Q: What surface does the binder cover? The target is a VOC family protein from an unclassified Methanosarcina, and the binder is a 79-residue minibinder.

Target: MYIIEDMTHVMIFVKDYNEALDFYTNKLGFVKVTDVIPTPGWRFLSVAPKGQGTEIILHMPNATIEGEAETQMETELIGKTPALMFKVDDCKKTCDELRSKGVMIIEEPFSAPYGIQALIVDLYGNPLWLIEHPK

Starting binder: SRRRRRRIRRQIRRKIREYARAYRKAEEIIREIKKMAEANPDSDEARAVYIFGSFFLRSKQRQLRARKRRLRRRLRRLR

Here is the predicted structure of the unmutated complex.
């Protein structure tokens, strides 16, 4: 029997490493976990919420290592990532801070039986759900 | 037509060469991240780059090889 234990990484496709890094760290408050350029032309870049084990790889599609067809397919997926969901301590306060930094709030915090939820988008329009669990 | 067929064959051969170059570039990067991991055995960052970077790059190499194989089959049909 095989047991899956953890998700270590998820990947999203980005248009520009520095723009995406800035958004996720300076606007969303994530930390940069890995940023390595082992050789010119390829960068391994990841971010995560503080204290989180699962990392988000920020990847620019790159024809030099992937070929034209794969690069085109990946480029078309920018901004079309299925929603990611993140736990927050205070959804209203978090949305106020995000708004002050220019982050677009799509669904303002609202109450549901299992907590307070809000929907924001990243710099490409990828949906990010925020959920504050009941106390 | 014979002229159109020759043009299409040339385009396919160019794509095959491009995919071969991409495959070799990915192999170069795998070698470099392996060297980094070996030079920094206590670095969790270097190890993670080698492990996950190699999986990613090998996956792209597999895709390139499959696409190249399909193009070679198409090239044979256009003889």

A: Two binder helices lie across target strands bearing His9, Met11, Val36, Phe44 and His59, loops bearing Pro38, Trp42 and Ile65, and an acidic stretch from Glu66 to Glu74. All structures and binding outcomes here are computed predictions, not measurements.

Q: Does binding get worse or better with the binder mutations A22L/I33P/L64Y?

A: Worse, most likely, and the model cannot place this variant reliably. In the starting binder, Ala22, Ile33 and Leu64 rest on target Ile65, Pro38 and Glu66, respectively. Proline may disrupt the first helix, or the larger side chains may crowd the target.

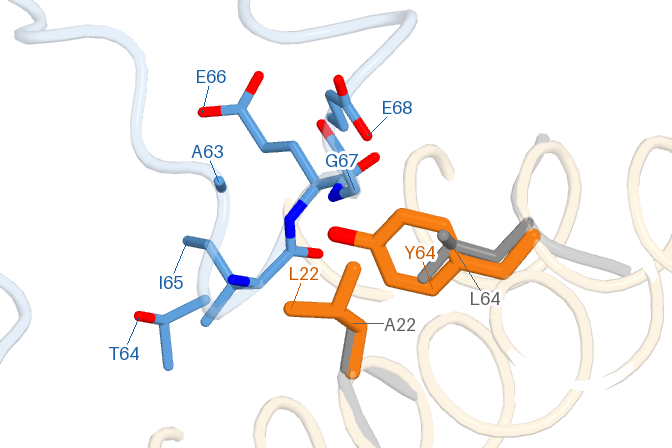
A22L and L64Y, overlaid on the starting pose near target Ile65 and Glu66, with old side chains gray, new ones orange and target residues blue. Here and below, any dashes link polar atoms that lie close in one sampled model; only those that persist from model to model count as bonds in the text.

Q: Is L64M predicted to be a stronger binder than the parent sequence, the best design so far?

A: Yes, stronger, and it becomes the parent sequence. Leucine on the second helix touches target Glu66, while methionine also reaches Gly67, perhaps because its flexible chain follows the loop better. Elsewhere, binder Tyr19 gains a hydrogen bond to the target's Ala69 backbone, although Lys25 loses its packing.

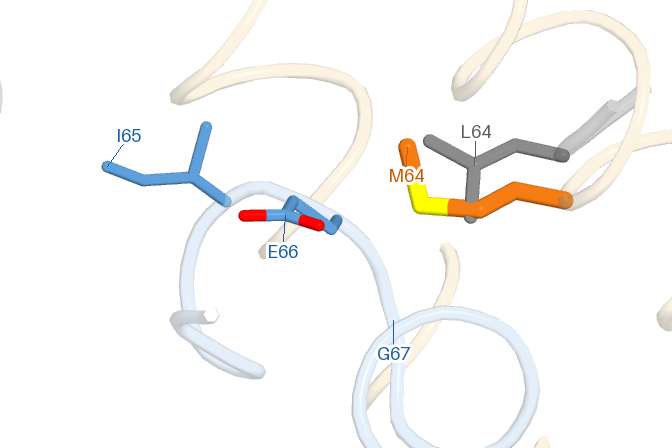
L64M beside target Ile65, Glu66 and Gly67.

Q: Is Q63A/R67Y a weaker or stronger partner for the target?

A: Apparently neither, by prediction, so it is not kept. Alanine touches target Glu70 as glutamine does. Tyrosine preserves arginine's contact with target Ala69 and adds packing and a hydrogen bond to Glu70, without a net benefit.

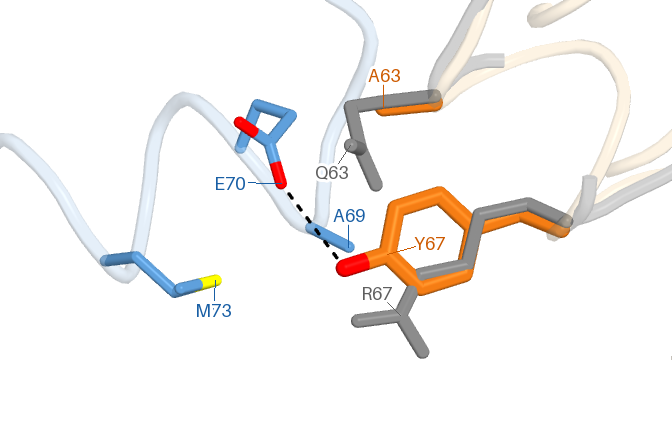
Q63A and R67Y near target Ala69, Glu70 and Met73.

Q: Does binding get worse or better with R67A?

A: Worse, most likely. Arginine, on the second helix, lies against target Ala69, whereas alanine only grazes Glu70. Since tyrosine is tolerated alongside Q63A, reach may matter more here than charge.

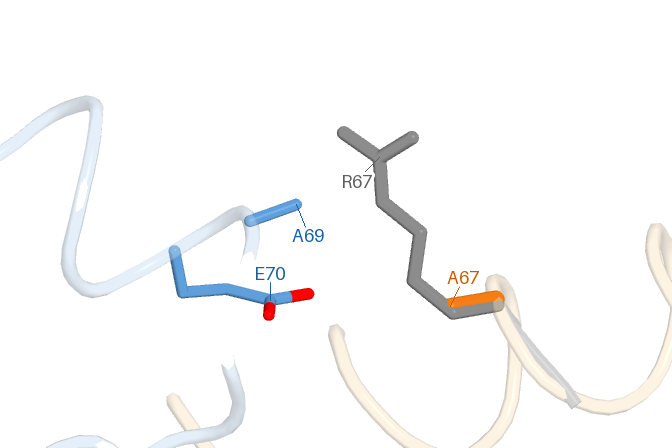
R67A beside target Ala69 and Glu70.

Q: Is A26S/F52Y/K60M expected to bind more strongly than the parent sequence?

A: No, more weakly. Serine, like alanine, hardly meets target Ile65. Tyrosine keeps target His9 and Phe44 but trades Ile57 for Thr8. Methionine still lies against target Glu66 and Glu70 but cannot form lysine's salt bridges to Glu70 and Glu74, a plausible cost, though not an isolated one.

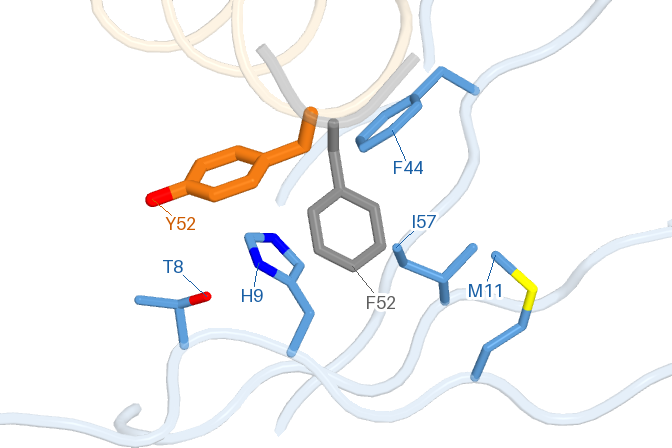
F52Y among target Thr8, His9, Phe44 and Ile57.

Q: Is E18A/F55S a weaker or stronger partner?

A: Stronger, it appears from the prediction, and both mutations enter the parent sequence. Binder Glu18, on the first helix, sits near target Glu68, so alanine may relieve repulsion between negative charges. Neither residue at position 55 makes a lasting target contact, and the two contributions cannot be separated.

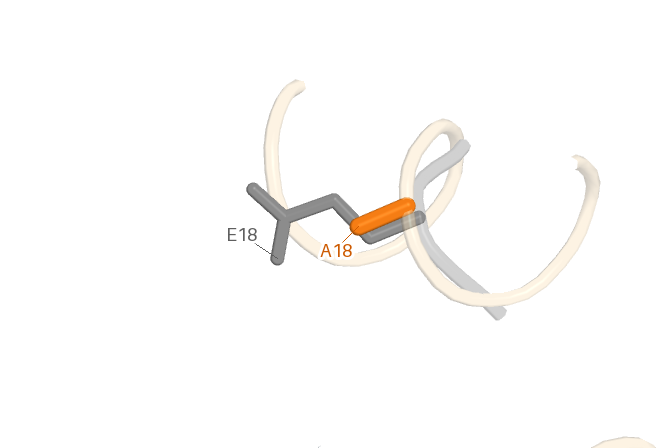
E18A, with no target residue close enough to be drawn.

Q: Does binding get worse or better with I29V/I33M/Q63A?

A: Better, most likely, and all three are carried forward. Each keeps its target partners: Thr39, Trp42 and Ile65 for position 29, Pro38 and Trp42 for 33, and Glu70 for 63. Binder Met36 and Glu45 gain contact with target Val36. The reshaped hydrophobic face may settle more snugly, but no single mutation can be credited.

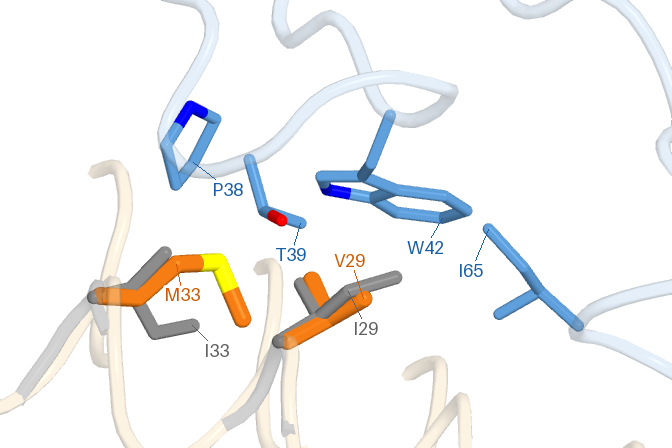
I29V and I33M against target Pro38, Thr39, Trp42 and Ile65.

Q: Is Y19N/K25A/F56Y predicted to bind more strongly than the parent sequence?

A: No, more weakly. Asparagine loses Tyr19's packing on target Gly67 and its hydrogen bond to Ala69, while alanine at 25 still touches target Ile65. Tyrosine at 56 gains hydrogen bonds to target Glu66 and Glu74 but gives up Trp42. The new polar contacts apparently do not repay the losses.

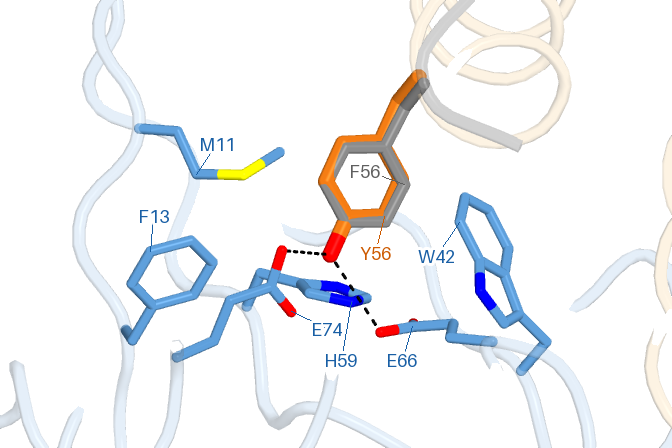
F56Y among target Met11, Trp42, His59, Glu66 and Glu74.

Q: Is E45H/F52L/F56W a weaker or stronger partner?

A: Weaker, the model suggests. Histidine replaces packing on target Thr34 and Val36 with a hydrogen bond to Thr34. Leucine retains target His9 and Phe44, and tryptophan reaches target Phe13 and Glu74 but leaves Glu66. These second-helix substitutions may fit the strands less well, although the culprit is unclear.

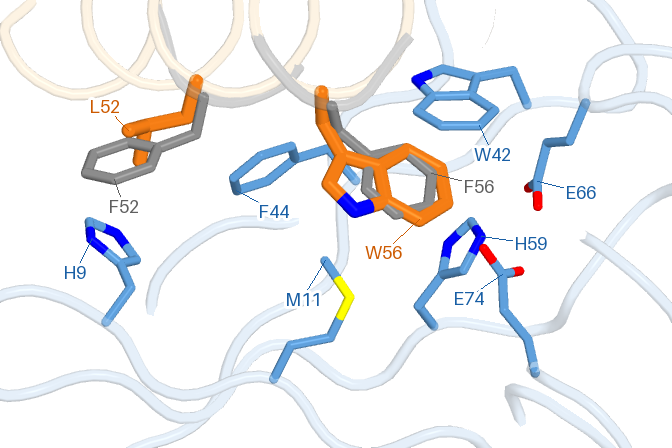
F52L and F56W near target His9, Met11, Trp42, Phe44 and His59.

Q: Does binding get worse or better with R21Y/E32L?

A: Worse, most likely. Tyrosine rests on target Thr64, which arginine only brushes, and leucine keeps glutamate's contacts with target Pro38 and Thr39. Binder Val29 loses Thr39, but the contacts otherwise offer little explanation.

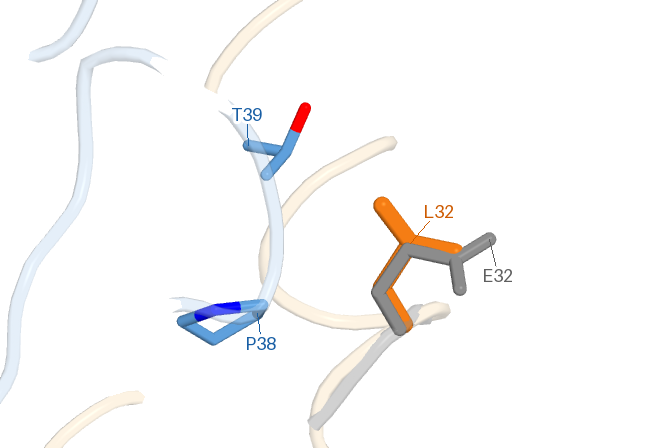
E32L beside target Pro38 and Thr39.

Q: Is V29I/M36R/V49P expected to be a stronger binder than the parent sequence?

A: No, weaker. Isoleucine loses target Thr39, and arginine keeps target Pro38 but loses Val36. Proline retains valine's contacts with target Val36 and Phe44, yet lacks the backbone hydrogen that supports a helix. Helix strain or a charge beside hydrophobic surface could be responsible.

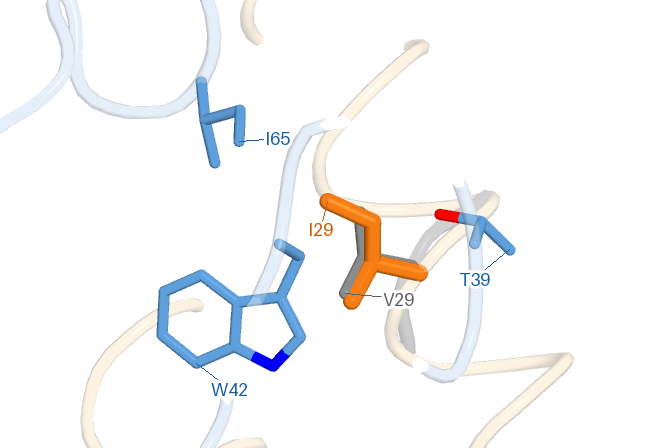
V29I near target Thr39, Trp42 and Ile65.

Q: Is R7E a weaker or stronger partner?

A: Neither, in the prediction, so the parent sequence stays. This first-helix position has no persistent target contact with either residue, which probably explains why reversing its charge matters so little.

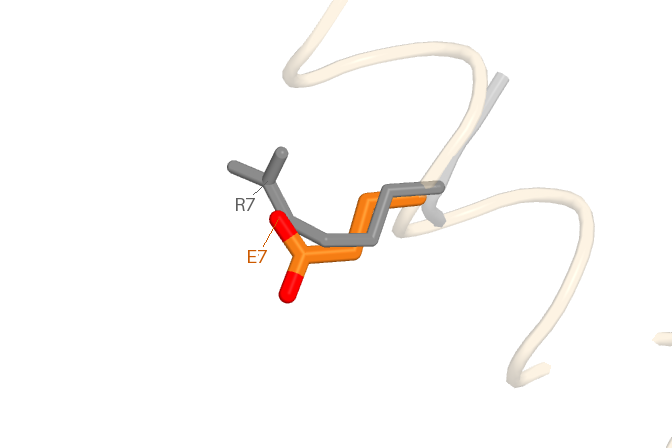
R7E, with no target residue near enough to be shown.

Q: Does binding get worse or better with E45A/F56V/L57F?

A: Much worse, most likely. Valine loses all of Phe56's contacts, with target Met11, Trp42, His59 and Glu66. Alanine scarcely reaches target Thr34 and loses Val36, while phenylalanine at 57 keeps target Trp42 and Ile65. Removing the central ring at 56 is the leading suspect, though it is not tested alone.

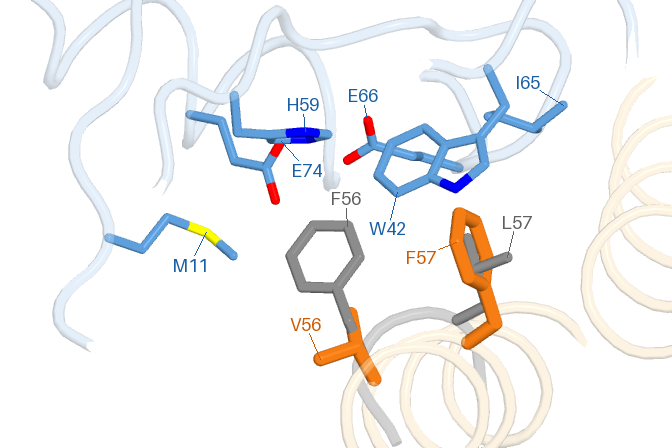
F56V and L57F near target Met11, Trp42, His59 and Ile65.

Q: Is M33K/G53E predicted to be a stronger binder than the parent sequence?

A: No, far weaker, with no dependable bound arrangement. In the parent sequence, Met33 covers target Pro38 and Trp42, and Gly53 just skims target Phe44. Both mutations put charge beside hydrophobic surface, where shedding water is probably costly, and glutamate may also lack room.

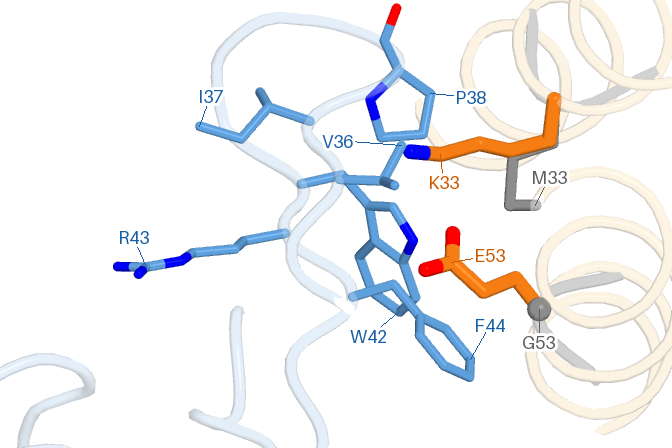
M33K and G53E, overlaid on the parent pose near target Pro38, Trp42 and Phe44.

Q: Is A26R a weaker or stronger partner?

A: Far weaker, it appears, and the model finds no convincing placement. Binder Ala26, on the first helix, only lightly touches target Ile65. That slight contact need not mean spare room: a long, charged arginine probably cannot fit there.

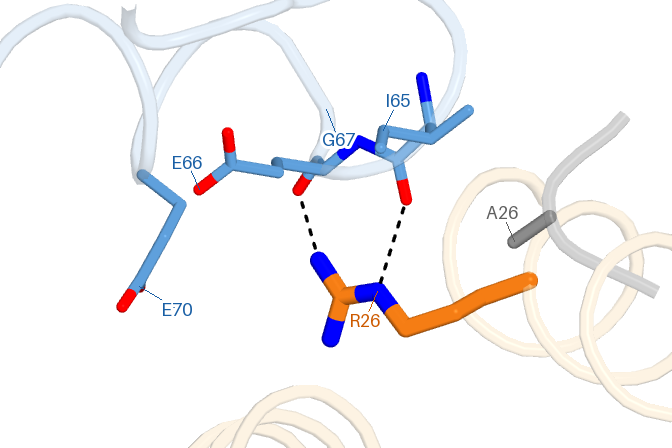
A26R near target Ile65, Glu66, Gly67 and Glu70.

Q: Does binding get worse or better with Y19F/E45A?

A: Worse, most likely. Phenylalanine lies against target Gly67 and Ala69 but lacks the hydroxyl for a hydrogen bond to the Ala69 backbone. Alanine again gives up most of Glu45's contact with target Thr34 and Val36. Either loss could matter.

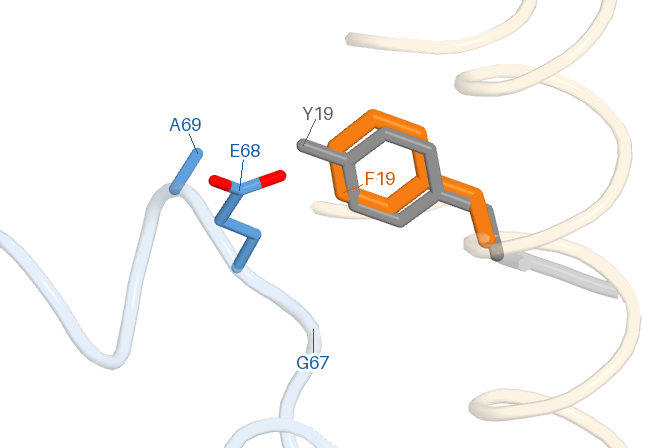
Y19F beside target Gly67, Glu68 and Ala69.

Q: Is E32D expected to be a stronger binder than the parent sequence?

A: No, about equivalent, and it is not adopted. The shorter acid on the first helix keeps target Pro38 and exchanges packing on Thr39 for a hydrogen bond, seemingly an even trade.

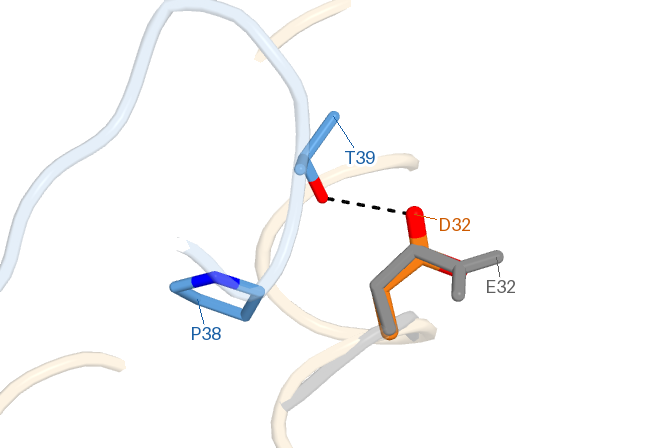
E32D beside target Pro38 and Thr39.

Q: Is F52E/L57A a weaker or stronger partner?

A: Much weaker, by prediction, and its position on the target becomes uncertain. In the parent sequence, Phe52 covers target His9 and Phe44, and Leu57 covers target Trp42 and Ile65. Charging one and shortening the other probably strips away much of the second helix's hydrophobic grip.

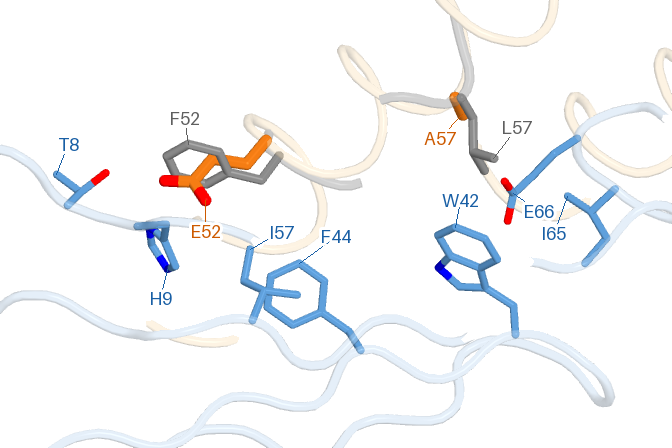
F52E and L57A, overlaid on the parent pose near target His9, Trp42, Phe44 and Ile65.

Q: Does binding get worse or better with A26W/A63I?

A: Far worse, most likely, with no trustworthy docked structure. The parent's Ala26 and Ala63 sit by target Ile65 and Glu70, respectively. Crowding by tryptophan would agree with the A26R result, although isoleucine may contribute.

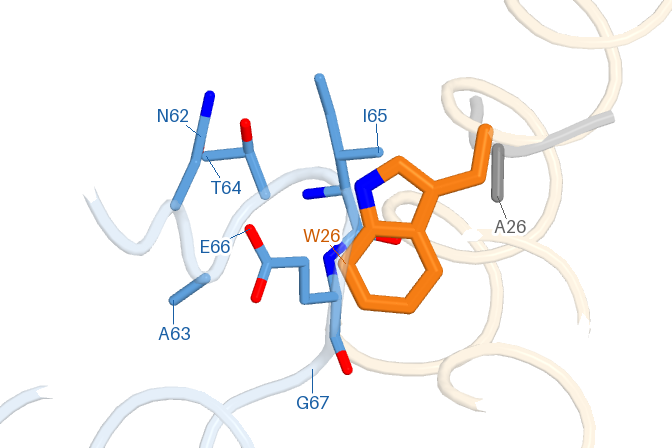
A26W, overlaid on the parent pose near target Thr64, Ile65 and Glu66.

Q: Which design comes out best overall?

A: The one carrying E18A/I29V/I33M/F55S/Q63A/L64M. It is predicted to bind far better than the start, with a confidently modelled interface.

Final binder: SRRRRRRIRRQIRRKIRAYARAYRKAEEVIREMKKMAEANPDSDEARAVYIFGSSFLRSKQRAMRARKRRLRRRLRRLR

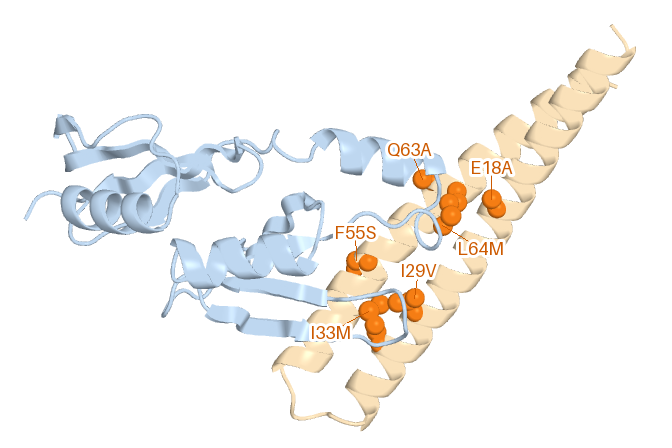
The final complex, with the target pale blue, the binder pale orange and side chains that differ from the start as orange spheres.

Q: What does this target want from a binder?

A: The predictions favor a hydrophobic center. Binder Phe52 and Phe56 cover the target's strands, Val49 and Met36 meet target Val36, and Val29, Met33 and Leu57 gather around target Trp42. Small residues seem to suit binder positions 26 and 53.

Around that center, they favor Lys60 pairing with target Glu70 and Glu74, flexible Met64 against target Gly67, and Tyr19 hydrogen bonding to the target's Ala69 backbone. Binder positions 45 and 67 appear to need enough length to reach target Thr34 and Ala69, respectively.

They disfavor bulk at binder position 26, charges on the hydrophobic face, prolines within the helices, loss of the central aromatic rings and an acid near target Glu68. Apart from the results at positions 26, 64 and 67, these preferences rest on combined mutations and are less certain.